How can a small helical protein grip a surface where hydrophobic side chains lie among charged groups and exposed backbone? Covering the nonpolar parts is favorable, but polar groups that lose their water need new partners. A site on a HicA family addiction module toxin from a Bacteroidales bacterium poses this problem for a 67-residue minibinder.

Target sequence: MKFKIKINEDTSFSDIRLELENLRAAPVTEIPLNHLRKIIEFLGASEVPASGSSVRFRHHILDDHPYYHGYFQIHKIHKGGDKDQIKKNDYSRILHPTLITIIELLEK

Starting binder: DIKEVYRRNPAFRRNLKAQRLFVRYFALLLRREQGEGGADFLRAEEEFEREFRELLAEIEAEQRRRQ

Predicted structure:
Amino acid sequence: MKFKIKINEDTSFSDIRLELENLRAAPVTEIPLNHLRKIIEFLGASEVPASGSSVRFRHHILDDHPYYHGYFQIHKIHKGGDKDQIKKNDYSRILHPTLITIIELLEK
Amino acid sequence: DIKEVYRRNPAFRRNLKAQRLFVRYFALLLRREQGEGGADFLRAEEEFEREFRELLAEIEAEQRRRQ
Repeated sequence: MKFKIKINEDTSFSDIRLELENLRAAPVTEIPLNHLRKIIEFLGASEVPASGSSVRFRHHILDDHPYYHGYFQIHKIHKGGDKDQIKKNDYSRILHPTLITIIELLEK
Repeated sequence: DIKEVYRRNPAFRRNLKAQRLFVRYFALLLRREQGEGGADFLRAEEEFEREFRELLAEIEAEQRRRQ
């Protein structure tokens, strides 16, 4: 299974939605954190300081969201260097719906 | 203000370049919040404002031609 999305000037929100679903449907237990970082940054978020194994992001489009209040985070699995991973279940339950919400807000 | 134009103008919202500018707007807000303010950042803001004005003018001109 190839996890590398090709993000460029022609990448649409529909392309991102498809990749997010492909990741949720993939027969894997972990997803590379850096792959998700590319998607998150493409949508206009930035990583911010967090403690421990938390990876935290800021997006101003979420400032008025009643649940997110401008931030979202997820726990990482430490592998070192560029190899950190996200549990598939945490992606599916936490990160996937957050990123879909951001895309919906960007399209309105 | 790009947020107001984006909200009020469906032709702008549907334009792929405008969607990319809207994402870039949020990225610039984050850079400022994180303390950027040097010459490179100010140039990025000026480029954004120029591109926004040019795209909006282009879209508005297209709308007038089709009416």

Every structure and outcome here comes from computation, and none has been measured. Each step mutates the parent, meaning the best binder so far.

## Step 1: Positions 13, 27 and 33

What does Arg13Gly/Ala27Ile/Glu33Tyr do? In the binder's second helix, Arg13 rests against target Lys108. In its third, Ala27 grazes target Gly44, and Glu33 forms a salt bridge with target Arg58.

Prediction: The combination is expected to reduce affinity greatly, and the parent stays. No reliable binding arrangement emerges. Losing the salt bridge or loosening a helix with glycine could contribute, but the effects cannot be separated.

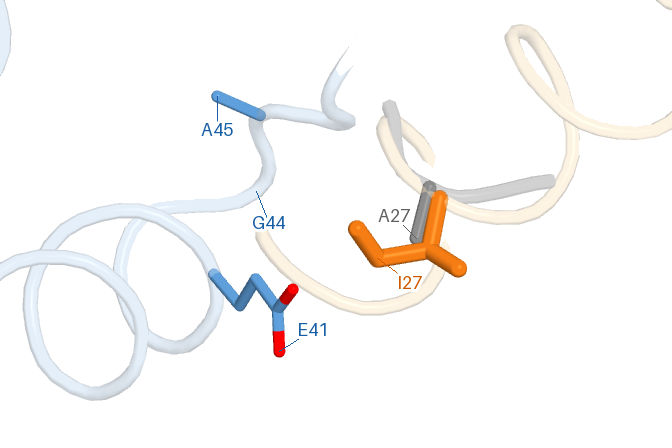
Ala27Ile is overlaid on the parent's pose near target Glu41, Gly44 and Ala45, with the old side chain gray, the new one orange and target residues blue. Each close-up shows one of several predicted models, with close polar atoms joined by dashes; the text counts only contacts that most of the models share.

## Step 2: Position 6

Binder Tyr6, in the first helix, contacts target Leu106 and Lys108 and hydrogen-bonds to the Leu106 backbone. What follows from Tyr6Met?

Prediction: This mutation is expected to reduce affinity and is dropped. Methionine only brushes those residues, although binder Arg13 gains a hydrogen bond to the backbone of target Glu107. Tyrosine's broad ring and hydroxyl are probably both missed.

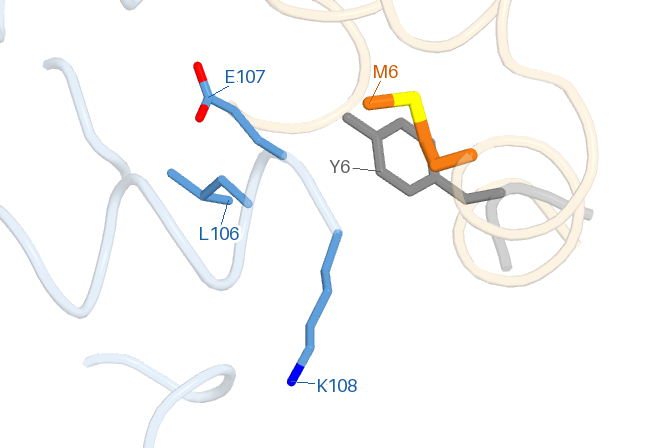
Tyr6Met is shown with target Leu106, Glu107 and Lys108.

## Step 3: Position 23

What happens with Val23Ser, where the third helix's valine nestles against target Phe13, Leu43 and Leu106?

Prediction: A large reduction in affinity is expected, so valine stays. The binder can no longer be placed with confidence. A small polar side chain probably covers this hydrophobic patch poorly.

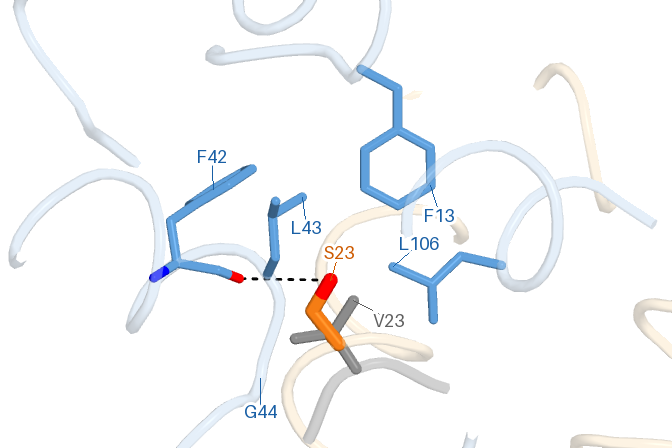
Val23Ser appears among target Phe13, Leu43 and Leu106.

## Step 4: Position 6

How does Tyr6Pro fare, replacing the tyrosine that lies against target Leu106 and Lys108?

Prediction: Proline is expected to reduce affinity sharply and is not kept. The complex is too uncertain to read contacts from. Proline cannot supply tyrosine's hydrogen bond and may also distort the first helix.

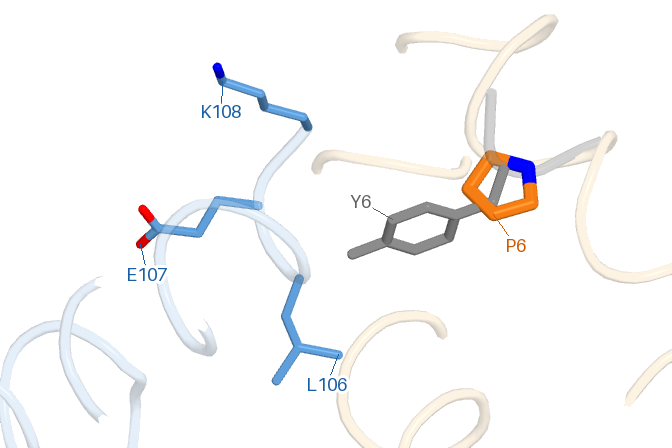
Tyr6Pro is overlaid on the parent's pose beside target Leu106, Glu107 and Lys108.

## Step 5: Positions 13, 19 and 26

Binder Arg13 touches target Lys108. Along the third helix, Gln19 meets target Phe13, while Phe26 sits against target His59, His60, Ile61 and Leu106. What comes of Arg13Gln/Gln19Glu/Phe26Tyr?

Prediction: Together these are expected to reduce affinity greatly, leaving the parent unchanged. No dependable complex is modelled. A new charge or hydroxyl beside nonpolar target residues may be costly, though no single mutation can be blamed.

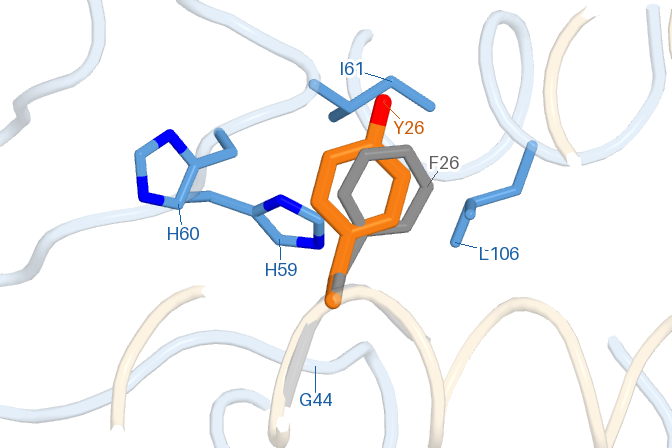
Phe26Tyr is overlaid on the parent's pose near target His59, His60, Ile61 and Leu106.

## Step 6: Positions 20 and 27

What is the effect of Arg20Met/Ala27Glu in the third helix, where Arg20 leans on target Glu9 and Phe42, and Ala27 skims target Gly44?

Prediction: Affinity is expected to be much reduced, and the pair is discarded. The binder's placement is unresolved. Removing a positive charge and adding a negative one may be unfavorable near target Glu9 and Glu41.

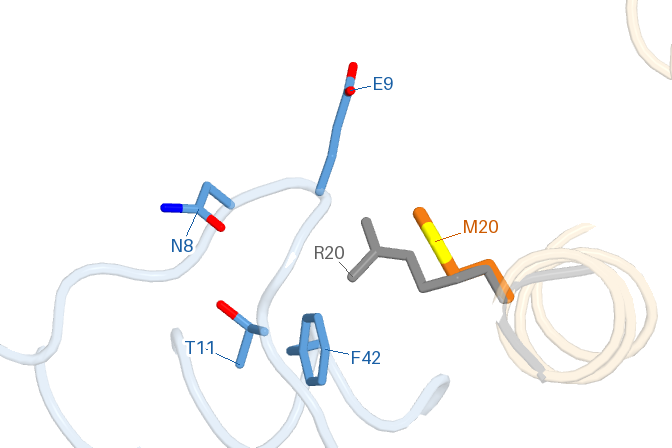
Arg20Met is overlaid on the parent's pose near target Glu9, Thr11 and Phe42.

## Step 7: Positions 16 and 27

In the third helix, Leu16 makes only glancing contact with target Thr11, as Ala27 does with target Gly44. What does Leu16Pro/Ala27Lys bring?

Prediction: The pair is expected to enhance affinity, and this variant becomes the parent. Pro16 has no lasting target contact, while Lys27 lies against target Gly44 and hydrogen-bonds to the backbone of target Glu41. Lysine's reach plausibly helps, but proline, often tolerated near a helix's start, may contribute too.

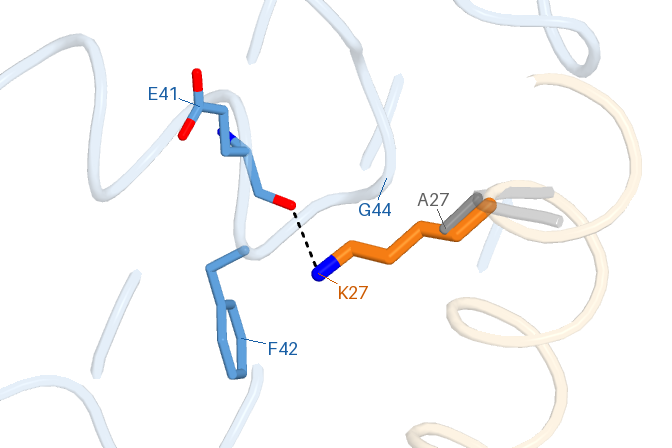
Ala27Lys is shown with target Glu41, Phe42 and Gly44.

## Step 8: Positions 19, 23 and 26

How does the binder respond to Gln19Met/Val23Ile/Phe26Met? The original residues together cover target Phe13, Leu43, Leu106 and the stretch from His59 to Ile61.

Prediction: These mutations are expected to reduce affinity severely and are set aside. No trustworthy pose results. All the replacements are hydrophobic, which suggests that shape matters here as well as greasiness.

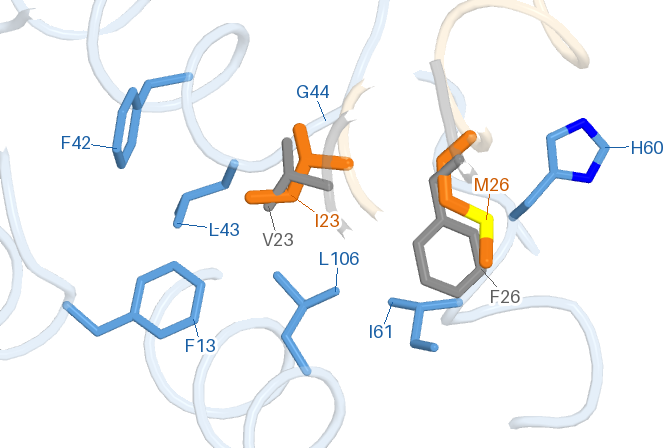
Phe26Met and Val23Ile appear with target Phe13, Leu43, His60, Ile61 and Leu106.

## Step 9: Positions 27 and 33

Binder Lys27 bonds to the backbone of target Glu41, while binder Glu33 pairs with target Arg58 and hydrogen-bonds to target His60. What about Lys27Gln/Glu33Ile?

Prediction: Greatly reduced affinity is expected, so the parent stands. The new contacts cannot be established. Isoleucine cannot make glutamate's polar interactions, a plausible cost, although losing lysine may also matter.

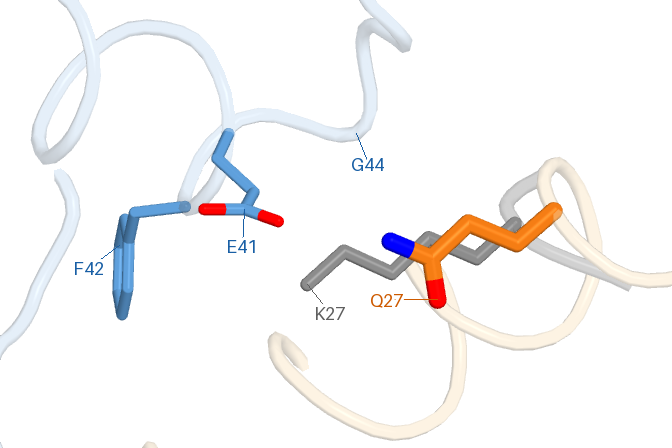
Lys27Gln is drawn beside target Glu41, Phe42 and Gly44.

## Step 10: Position 6

What does Tyr6Glu do where tyrosine touches target Leu106 and bonds to its backbone?

Prediction: Glutamate is expected to reduce affinity greatly, and tyrosine is retained. No convincing bound structure appears. As with methionine and proline, the likely problem is losing a ring that both covers nonpolar surface and carries a hydrogen-bond donor.

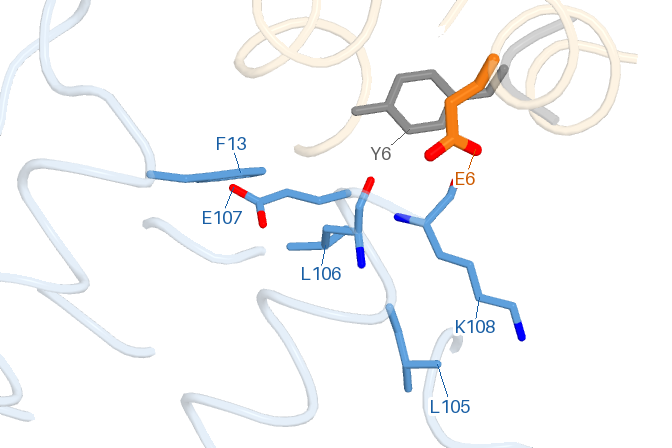
Tyr6Glu is shown near target Leu105, Leu106, Glu107 and Lys108.

## Step 11: Position 30

Leu30, in the binder's third helix, contacts target Ala45, Ser46, Arg58 and His60. How does Leu30Met compare?

Prediction: The swap is expected to reduce affinity and is not carried forward. Methionine loses target Ala45 but keeps the other partners. Its more flexible chain may cost more to hold in place.

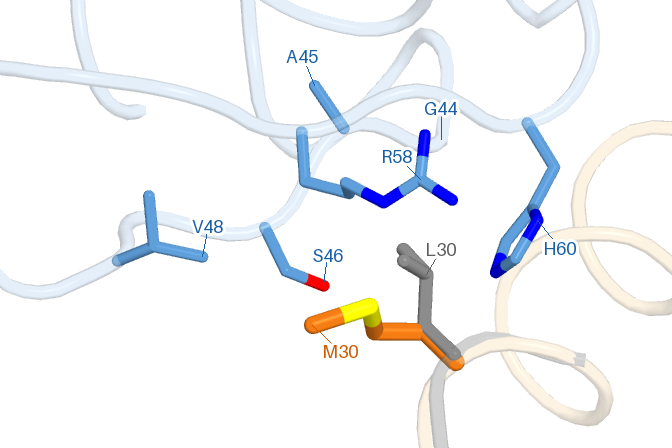
Leu30Met appears with target Ala45, Ser46, Arg58 and His60.

## Step 12: Positions 23 and 26

What results from Val23Asn/Phe26Leu? Both original residues touch target Leu106, with valine also meeting target Phe13 and Leu43, and phenylalanine target His59, His60 and Ile61.

Prediction: A steep reduction in affinity is expected, and neither mutation is kept. How the variant would dock is unclear. A polar amide in the hydrophobic patch, the missing aromatic ring, or both could be responsible.

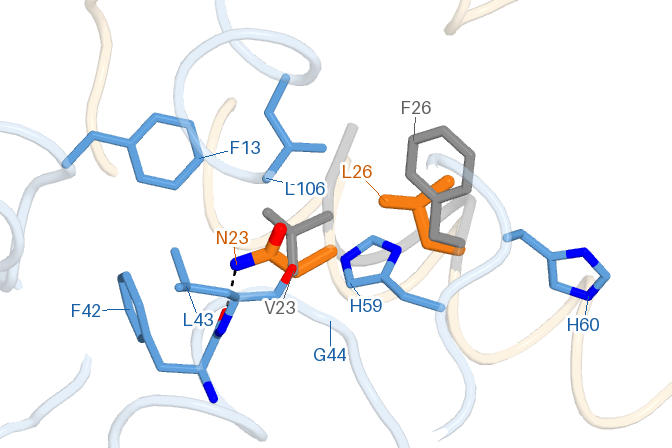
Phe26Leu and Val23Asn are shown with target Phe13, Leu43, His60 and Leu106.

## Step 13: Positions 27 and 33

Binder Lys27 engages target Glu41 and Gly44, and binder Glu33 engages target Arg58 and His60. What follows from Lys27Leu/Glu33Thr?

Prediction: This pair is expected to reduce affinity greatly, so the parent remains. The modelled placement is unreliable. Leucine's side chain cannot hydrogen-bond and threonine cannot form a salt bridge, so lost polar contacts are a likely cause.

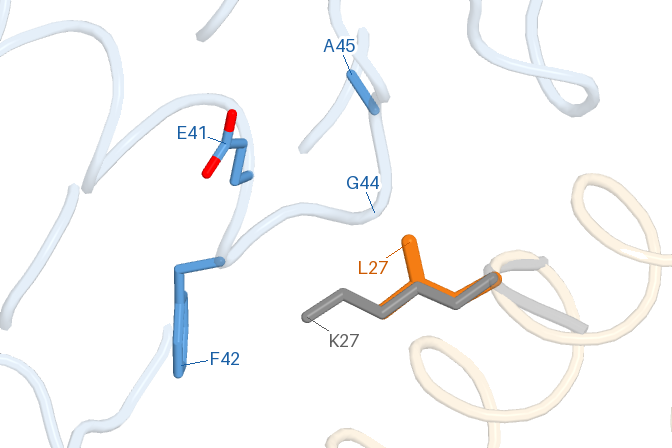
Lys27Leu is overlaid on the parent's pose near target Glu41, Gly44 and Ala45.

## Step 14: Position 22

What does Phe22Tyr do by adding a hydroxyl to a third-helix ring that rests on target Leu106?

Prediction: This mutation is expected to enhance affinity greatly and joins the parent. Tyr22 still lies against target Leu106, with no new hydrogen bond to the target seen. The contacts do not explain the gain.

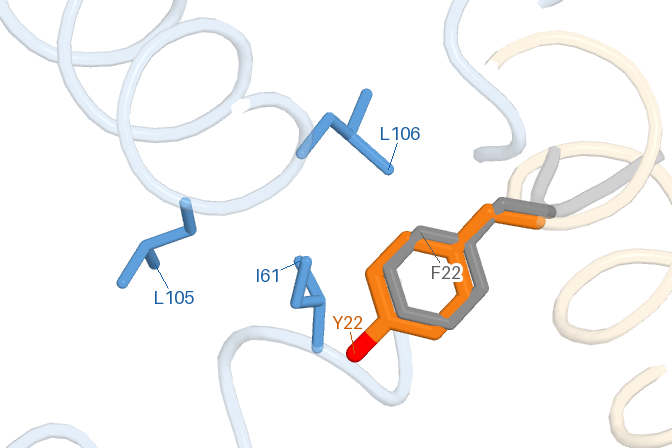
Phe22Tyr is drawn with target Ile61, Leu105 and Leu106.

## Step 15: Positions 19, 20 and 23

Binder Gln19 touches target Phe13, binder Arg20 now bonds to the backbone of target Glu9 and Thr11, and binder Val23 meets target Phe13, Leu43 and Leu106. How does Gln19Phe/Arg20His/Val23Leu fare?

Prediction: The set is expected to reduce affinity sharply and is dropped. Phe19 adds target Ser12 and Phe42, His20 keeps the backbone bonds, and Leu23 trades target Phe13 for Phe42. However, binder Tyr6 loses its hydrogen bond and its contact with target Leu106 and Lys108. The bulkier residues at 19 and 23 may shift the binder, sacrificing a distant anchor.

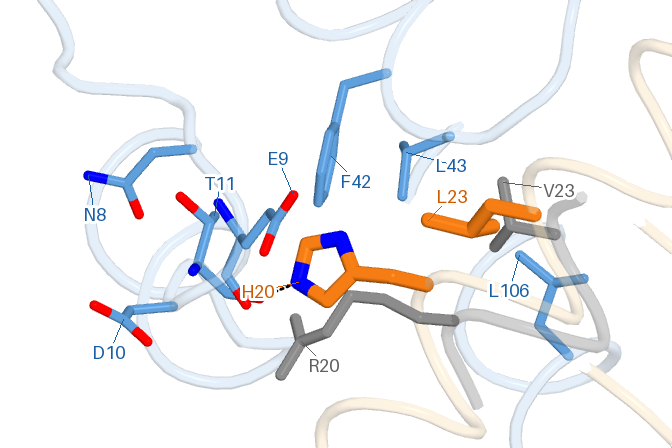
Arg20His and Val23Leu appear with target Glu9, Thr11, Phe42, Leu43 and Leu106.

## Step 16: Positions 8, 30 and 51

What comes of Arg8Glu/Leu30Phe/Glu51Arg? Leu30 touches target Ala45, Ser46, Arg58 and His60, while Arg8 in the first helix and Glu51 in the fourth have no persistent target contact.

Prediction: Enhanced affinity is expected, and all three are kept. Phe30 retains target Ser46 and Arg58 and reaches Val48, giving up Ala45 and His60. Binder Lys27 moves its backbone bond from target Glu41 to Ala45, binder Arg13 gains contact with target Glu107, and binder Gln34 loses a hydrogen bond to target Ser46. The rigid ring may suit this loop, though Glu8 and Arg51, still without steady contacts, could act indirectly.

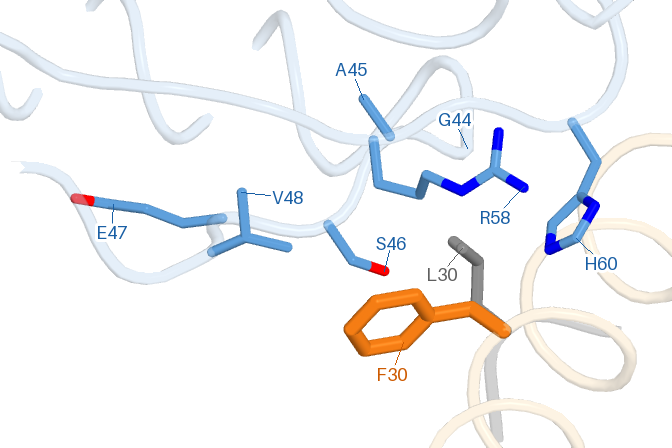
Leu30Phe is shown with target Ser46, Val48 and Arg58.

## The resulting binder

The best design carries Arg8Glu/Leu16Pro/Phe22Tyr/Ala27Lys/Leu30Phe/Glu51Arg. Its interface is confidently modelled, and its predicted affinity is greatly enhanced over the start.

Final binder: DIKEVYRENPAFRRNPKAQRLYVRYFKLLFRREQGEGGADFLRAEEEFERRFRELLAEIEAEQRRRQ

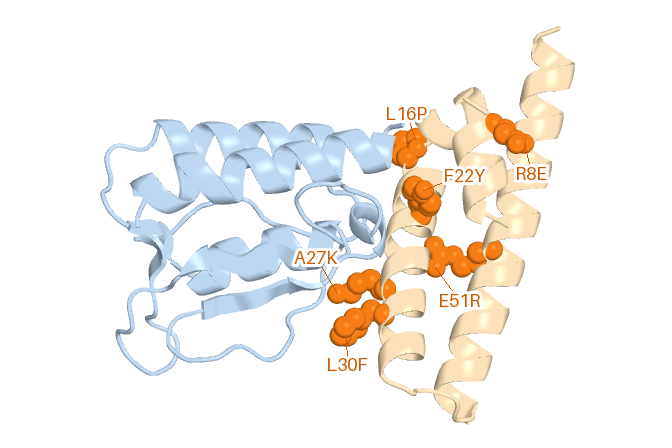
The final complex shows the target in pale blue and the binder in pale orange, with side chains that differ from the start as orange spheres.

What does this target want from a binder? The predictions favor a closely fitted hydrophobic center, with binder Val23 against target Phe13, Leu43 and Leu106, and binder Phe26 against target His59 to Ile61. They also favor tyrosines around target Leu106: binder Tyr6 bonds to its backbone, and binder Tyr22 is strongly preferred to phenylalanine.

Around that center, the favored binder has Lys27 reaching the target backbone, Phe30 against the loop bearing target Val48, and Glu33 paired with target Arg58. Support for these residues, and for Phe26, comes only from combined mutations. The predictions disfavor replacing Tyr6, putting a polar residue at 23 or methionine at 30, removing the charges at 27 and 33 together, and reshaping several central side chains at once.